User: The target is a viral helix-turn-helix DNA binding domain protein: MSDHQRTLRTVAEANGWTRRVESPWSWWSESYVRETGGQSERIHLRWRQGRLTDVAAYNHIGVIVVPKRAKVREVRELLESARE
The starting antibody Fv is: VH: EVQLVQSGAEVKKPGSSVKVSCKASGGRFRFSVFSWVRQAPGQGLEWMGVITPLFDAANYAQKFQGRVTITADESTSTAYMELSSLRSEDTAVYYCARDSLLVNLENVRTYWGQGTLVTVSS VL: NFMLTQPHSVSESPGKTVTISCTRSSGSIGDNGVQWYQQRPGSAPTTVIYDNSRRPSGVPDRFSGSIDSSSNSASLTISGLKTEDEADYYCQSSEPTEFVYVFGGGTKLTVL

Co-folded model of the target and the binder:
Amino acid sequence: MSDHQRTLRTVAEANGWTRRVESPWSWWSESYVRETGGQSERIHLRWRQGRLTDVAAYNHIGVIVVPKRAKVREVRELLESARE
Amino acid sequence: EVQLVQSGAEVKKPGSSVKVSCKASGGRFRFSVFSWVRQAPGQGLEWMGVITPLFDAANYAQKFQGRVTITADESTSTAYMELSSLRSEDTAVYYCARDSLLVNLENVRTYWGQGTLVTVSS
Amino acid sequence: NFMLTQPHSVSESPGKTVTISCTRSSGSIGDNGVQWYQQRPGSAPTTVIYDNSRRPSGVPDRFSGSIDSSSNSASLTISGLKTEDEADYYCQSSEPTEFVYVFGGGTKLTVL
């Protein structure tokens, strides 16, 4: 697990996200889930060789996938976003 | 509160392009999802595409792939949709719609701009 | 791709109940959330139901949404109809892994 991956895990747990490790056959490496107003927020991350390669975020209108341009800083911002 | 204000109506010739703006106020622009939806006269709603400003990532309906470009400018809190190679069947009201990338506790709802009429006269 | 099919029009008297259906052609109707939008003439759409059955703040509880897995359809039910409910109604759903976002064809509700 890379330093970036460790950092995102620490940030996620501090902000109420529950980490799920995905199966070896999944495209995704891990996901983070947080409950907000009876609905689940979910973020999926794919790591390859210590680098973040893919991100998806789910909301009620669908999934937004950000392949190959995903950045750790933007994911950290998302994980740190306060629930309203 | 969230508001979306779109640019004014336009009259265009076939073969030209149009770029519609959607100025957002309220909420957190970076953590938004902006969709573009059009409605031809007397017809239903048709999804065109979406942008997520946080990641600068856009996705398009297959029908519009190659003709539509959706962008966002965080410094002005404005989303844009540009449609090229216009034809008369592109005459429609174009709406921007805003959702939160993450669920807000208070209300999970789509906010809509007032619409922009684009008329393509041949 | 999938389609959402709605009746073209429905009508009912004030005080009565109307149900507008939305049938999905492929994939399960409720899995990716169904939204319902109301559009009055000359206005932008507004949300009356999201995520199958939830109401935004300010939407009267006489608006309700439901899913019927056996017919692969969603329904918007409006009880205690008022003349102000006269509008076009659109269902919307998605297949996010394919980046497919679909509106139903719309239903014109007339309150007679």
How does it sit?

Reply: Every structure and outcome here is computed, not measured. H: and L: mark the binder's heavy and light chains, each numbered sequentially; target residues have no prefix.

H:F31, H:L54, H:F55 and H:L101 cover the helix bearing E74, E77 and L78. CDR-H3 also reaches the strands around Q39 and N59, while CDR-L3 meets V63 and V65. Salt bridges join H:R28 to E84 and H:R30 to E77.

User: Would H:N104K be preferred over this parent sequence?

Reply: No; neither is predicted to bind better. In CDR-H3, asparagine grazes E84. Lysine also brushes Q39 but forms no salt bridge, and the hydrogen bond from L:Y101 to V63's backbone disappears.

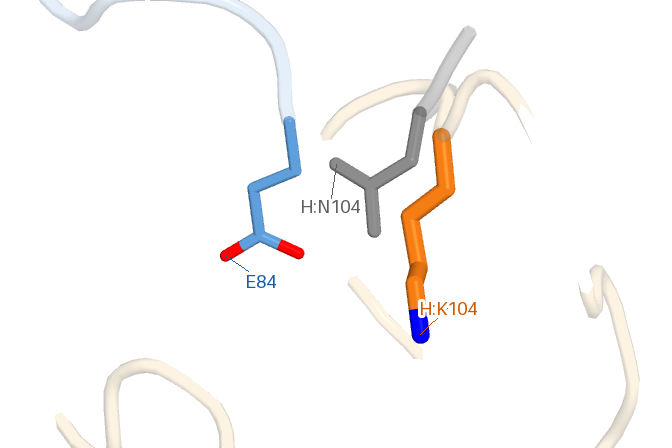
H:N104K beside E84, with the old side chain gray, the new orange and target residues blue. The close-ups each come from a single predicted structure, whose polar contacts are dashed; only those that persist from model to model count as bonds in the text.

User: Suppose H:F55H were present. Would predicted binding be poorer?

Reply: Yes, far poorer. This CDR-H2 phenylalanine rests against V66 and E74. The candidate cannot be placed reliably, so its contacts are unknown, but a smaller, more polar ring may suit this patch badly.

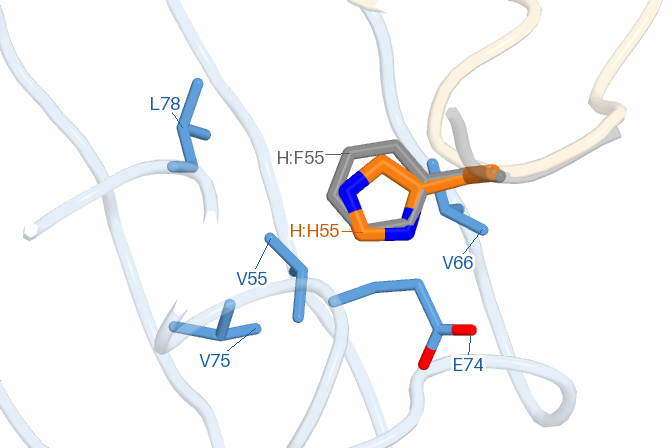
H:F55H overlaid on the parent pose, near V66, E74 and L78.

User: Does modelled binding improve with H:F55Y + H:L101Y + L:Y101F?

Reply: No, it is predicted to be far worse. Tyrosine adds a hydroxyl by V66 and E74 and bulk where H:L101 meets L78, while L:Y101F removes a hydroxyl able to bond to V63. With no dependable pose, blame cannot be assigned among them.

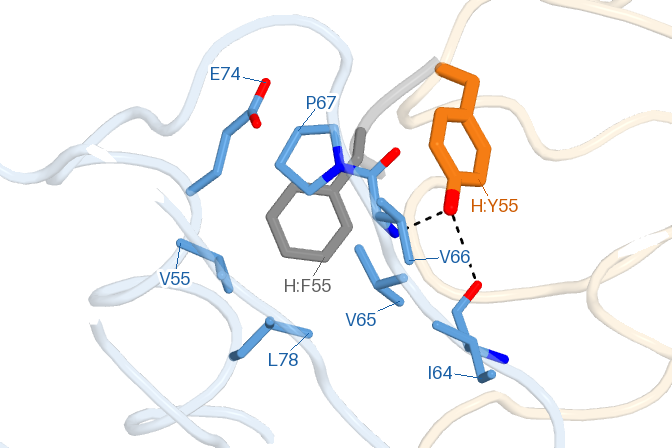
H:F55Y among target residues including V66, E74 and L78.

User: Is L:N32D expected to bind worse?

Reply: No, about equally in the prediction. This CDR-L1 asparagine has no stable contact, and aspartate only skims G62. Elsewhere, H:N104 settles against E84 and L:Y101 loses its V63 bond.

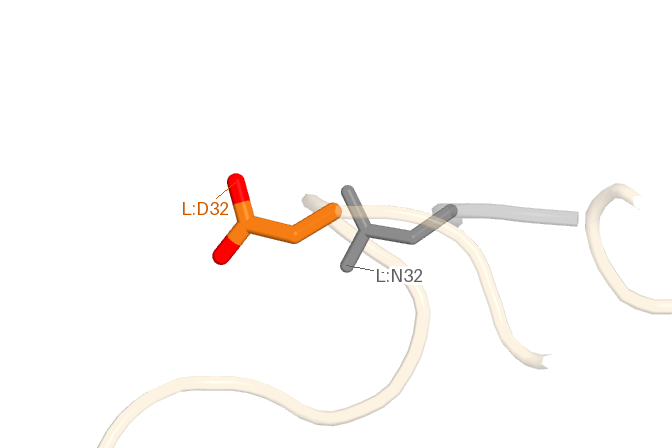
L:N32D, with no target residue close enough to draw.

User: Might H:R30T be expected to bind more poorly?

Reply: No; predicted binding is similar, and the parent sequence stays. Threonine gives up CDR-H1's salt bridge to E77, and the L:Y101 bond goes too. New packing of H:F55 against V75 and H:N104 against E84 may compensate, or the bridge may contribute little.

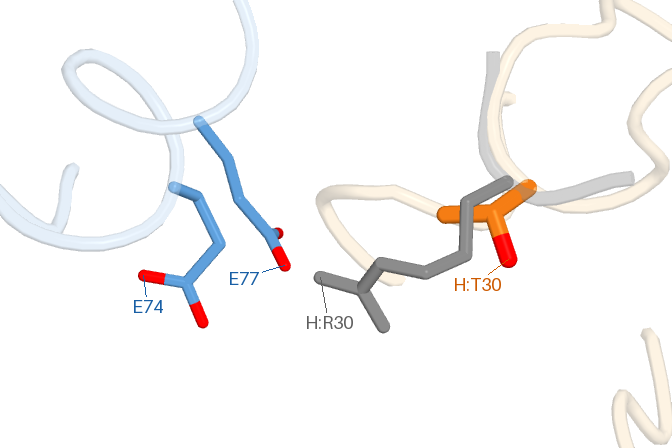
H:R30T near E74 and E77.

User: Is predicted binding impaired by L:G33S?

Reply: Not at all; it is computed to improve, making this the parent sequence. Glycine in CDR-L1 has no lasting contact, whereas serine grazes H60. H:V103 gains packing against N59 and H60, although its hydrogen bond to E41 and that of H:R28 to A82 vanish. Serine may help seat the binder against the H60 loop.

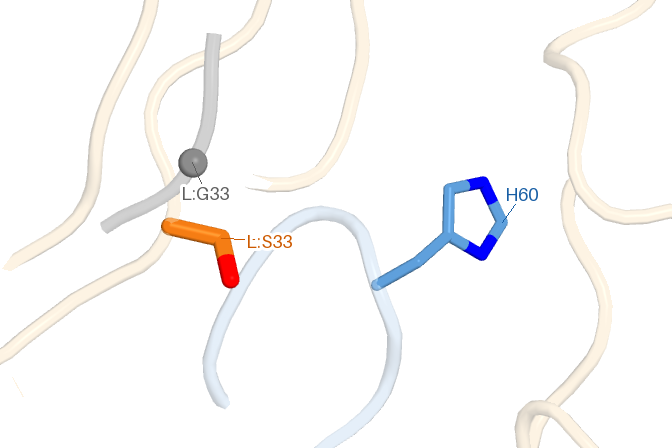
L:G33S beside H60.

User: Would L:F99P be preferred over the parent sequence?

Reply: Yes, it is predicted to bind better and carries forward. Phenylalanine lies against V65; proline meets I64 and V66 instead. H:F55 takes up V65, the H:L101 backbone bonds to N59, and H:R28 regains A82, while H:D99 loses H60 and H:L102 loses W17. Compact, rigid proline may shape CDR-L3 to fit this strand.

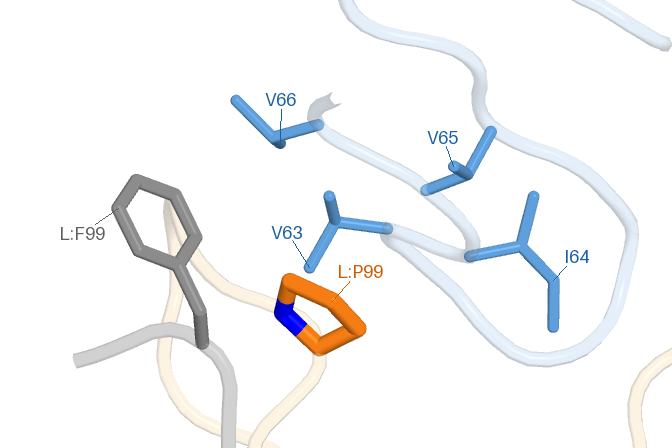
L:F99P along V63 to V66, with the old binder overlaid on the new pose.

User: Suppose H:A57I were present. Would the modelled binder be poorer?

Reply: Yes, a far poorer one is predicted. Both side chains contact P67 from CDR-H2. H:F55 loses L78, though H:R28 and H:L54 gain packing. The branched isoleucine may push the nearby phenylalanine out of position.

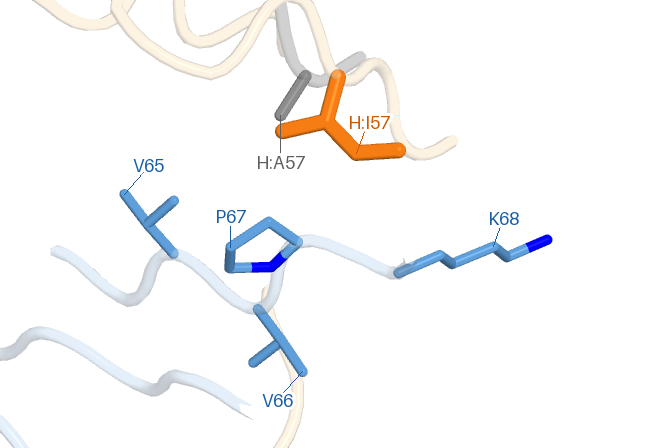
H:A57I near V65, V66, P67 and K68.

User: Does modelled binding improve with L:T97S?

Reply: No, it is predicted to worsen. Threonine brushes V66, and serine brushes both V63 and V66. H:F55 gains A70 and H:L102 regains W17, so the contacts do not explain the cost of removing this CDR-L3 methyl group.

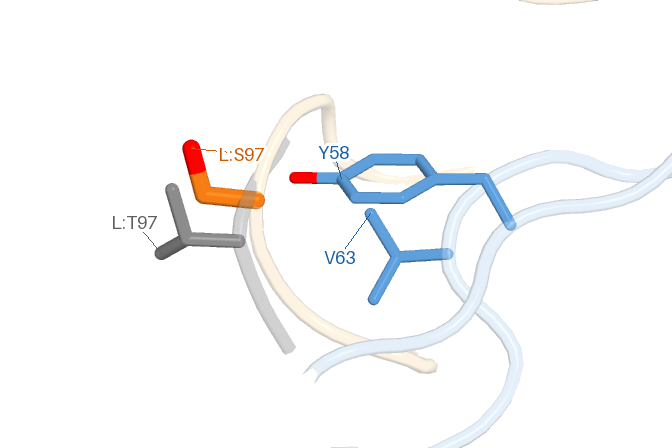
L:T97S near Y58 and V63.

User: Is L:Q35A expected to bind worse?

Reply: Yes, worse in the prediction. The CDR-L1 glutamine leans on I61, which alanine appears too short to reach. New packing between H:V108 and H60 apparently does not compensate.

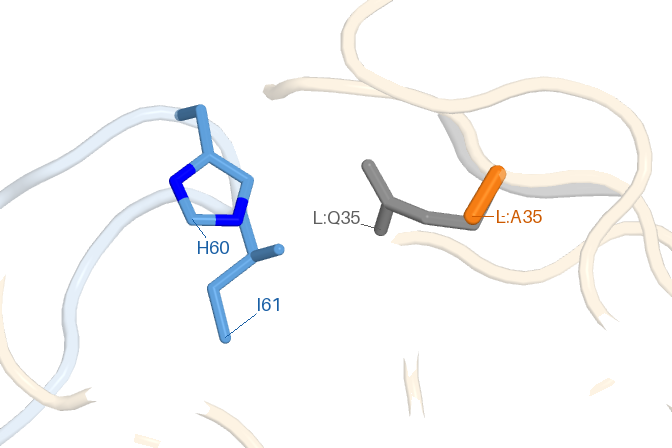
L:Q35A beside H60 and I61.

User: Might H:L102V + H:E106P + H:V108S be expected to bind more poorly?

Reply: No; better binding is expected, and this candidate becomes the parent sequence. H:L102V trades packing against L78 for light touches there and nearby, including R34, E41 and S81. H:V108S adds a graze of I61 to those of Q39 and H60, while H:E106P has no stable contact before or after. H:L54 gains E74 and H:V103 gains T36. Smaller side chains and a proline may let CDR-H3 settle better, but no replacement is isolated.

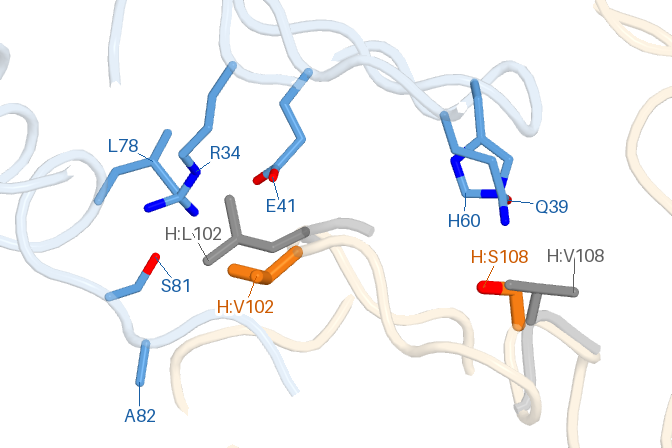
H:L102V + H:V108S among target residues including E41, H60 and L78.

User: Is predicted binding impaired by H:R28N + L:P96W + L:T97V?

Reply: Yes, it is computed to be impaired. Asparagine loses arginine's E84 salt bridge and A82 backbone bond. Tryptophan packs against Y58, which proline only grazes, and bonds to it through its own backbone; valine, like threonine, touches lightly. Contacts with N59, I61 and G62 are lost elsewhere, so the combined losses seem to outweigh the gain.

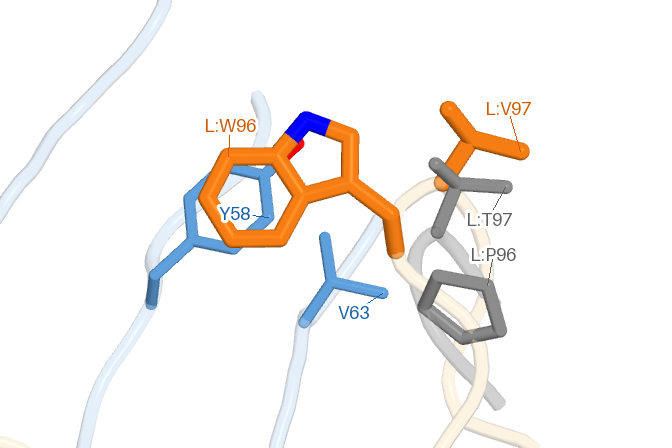
L:P96W + L:T97V beside Y58 and V63.

User: Would H:A58T be preferred over the parent sequence?

Reply: No; neither is predicted to bind better. Neither CDR-H2 side chain holds a target contact, and a new backbone hydrogen bond between H:V103 and E84 brings no evident benefit.

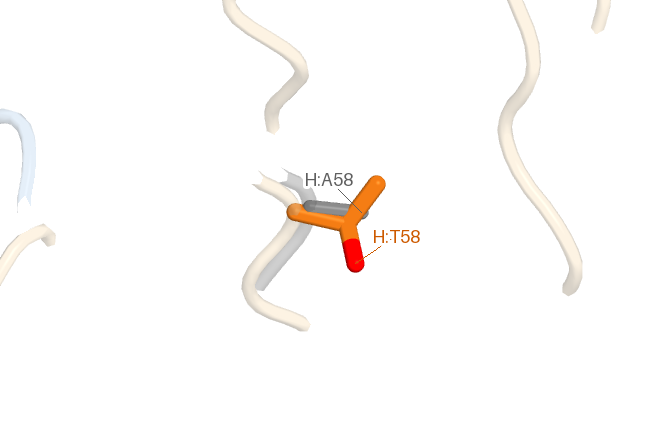
H:A58T, with no target residue near enough to show.

User: Suppose L:N32V were present. Would predicted binding be poorer?

Reply: No, it is modelled as about as good, and the parent sequence stays. A glancing contact shifts from I64 to G62. Together with the aspartate result, this suggests a tolerant position at the interface's edge.

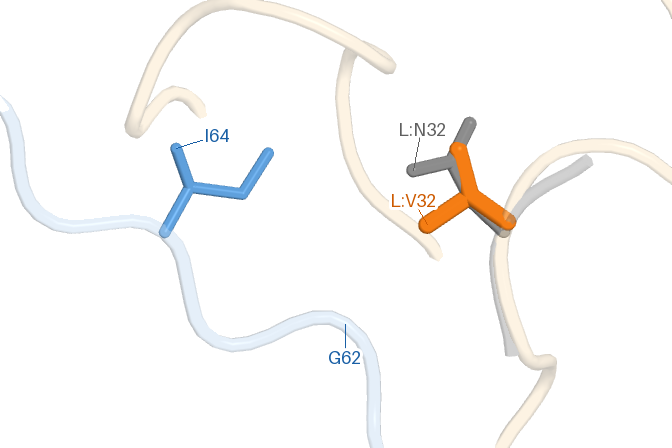
L:N32V near G62 and I64.

User: Does modelled binding improve with H:S100H + H:L105N + L:Y101L?

Reply: No, it is predicted to be far worse. Histidine keeps serine's backbone bond to N59. Asparagine exchanges leucine's packing across T36, G37 and Q39 for packing and a hydrogen bond at E84. L:Y101L firms up contact with V63, and H:V102 gains E41 and L78, but H:R28 loses A82, L:Y50 loses I61 and L:D51 loses H60. Lost nonpolar coverage may matter, though the replacements cannot be separated.

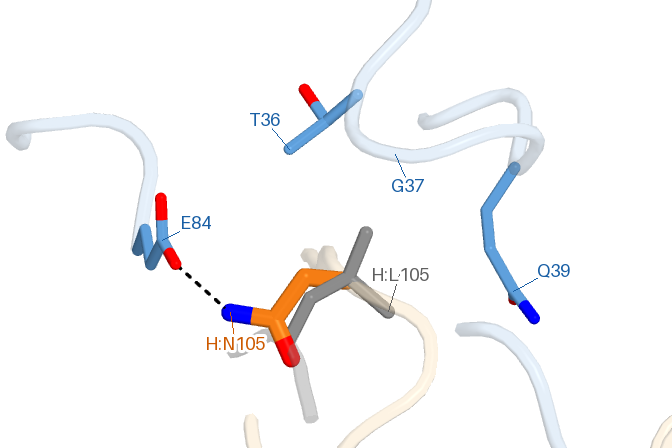
H:L105N with T36, G37, Q39 and E84.

User: Is H:F55W expected to bind worse?

Reply: Yes, far worse in the prediction. Tryptophan retains phenylalanine's contacts with V65, P67, E74 and L78, adding V55, A57 and a hydrogen bond to E74. However, H:L101 loses its N59 bond and L:D51 loses H60. The larger ring may fit only by shifting the rest of the binder.

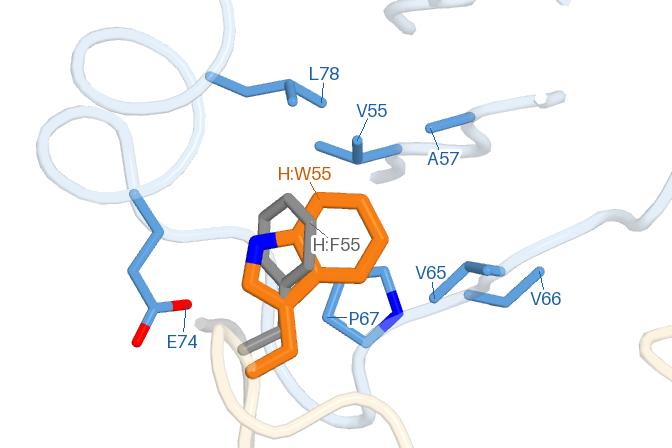
H:F55W among target residues including V65, P67, E74 and L78.

User: Which design comes out best, and what does this target want?

Reply: The best carries L:G33S + L:F99P + H:L102V + H:E106P + H:V108S and is predicted to bind far better than the start: VH: EVQLVQSGAEVKKPGSSVKVSCKASGGRFRFSVFSWVRQAPGQGLEWMGVITPLFDAANYAQKFQGRVTITADESTSTAYMELSSLRSEDTAVYYCARDSLVVNLPNSRTYWGQGTLVTVSS VL: NFMLTQPHSVSESPGKTVTISCTRSSGSIGDNSVQWYQQRPGSAPTTVIYDNSRRPSGVPDRFSGSIDSSSNSASLTISGLKTEDEADYYCQSSEPTEPVYVFGGGTKLTVL

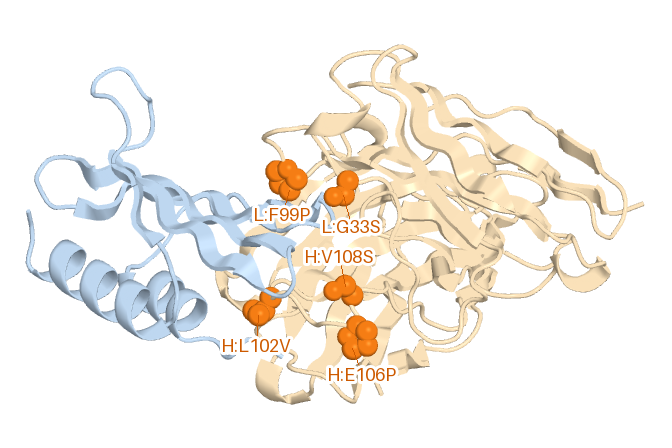
The final complex, with the target pale blue, the binder pale orange and side chains differing from the start as orange spheres.

The predictions favor nonpolar coverage of the L78 helix by H:F31, H:L54, H:F55 and H:L101. Phenylalanine at H:55 and small alanine at H:57 look especially important: avoid histidine or tryptophan at the former and isoleucine at the latter.

Along N59 to I64, they favor backbone hydrogen bonds from H:S100 and H:L101, small polar L:S33, the longer reach of L:Q35, and compact L:P99, with threonine retained at L:97.

The favored design also keeps aliphatic H:V103 and H:L105 over T36 and Q39, positive H:R28 against E84, and the CDR-H3 replacements as a set, though none of these is tested alone. H:30, H:58, H:104 and L:32 tolerate the replacements tried without predicted gain. Be wary of bulk that adds local contacts while loosening the hold on N59 to I61.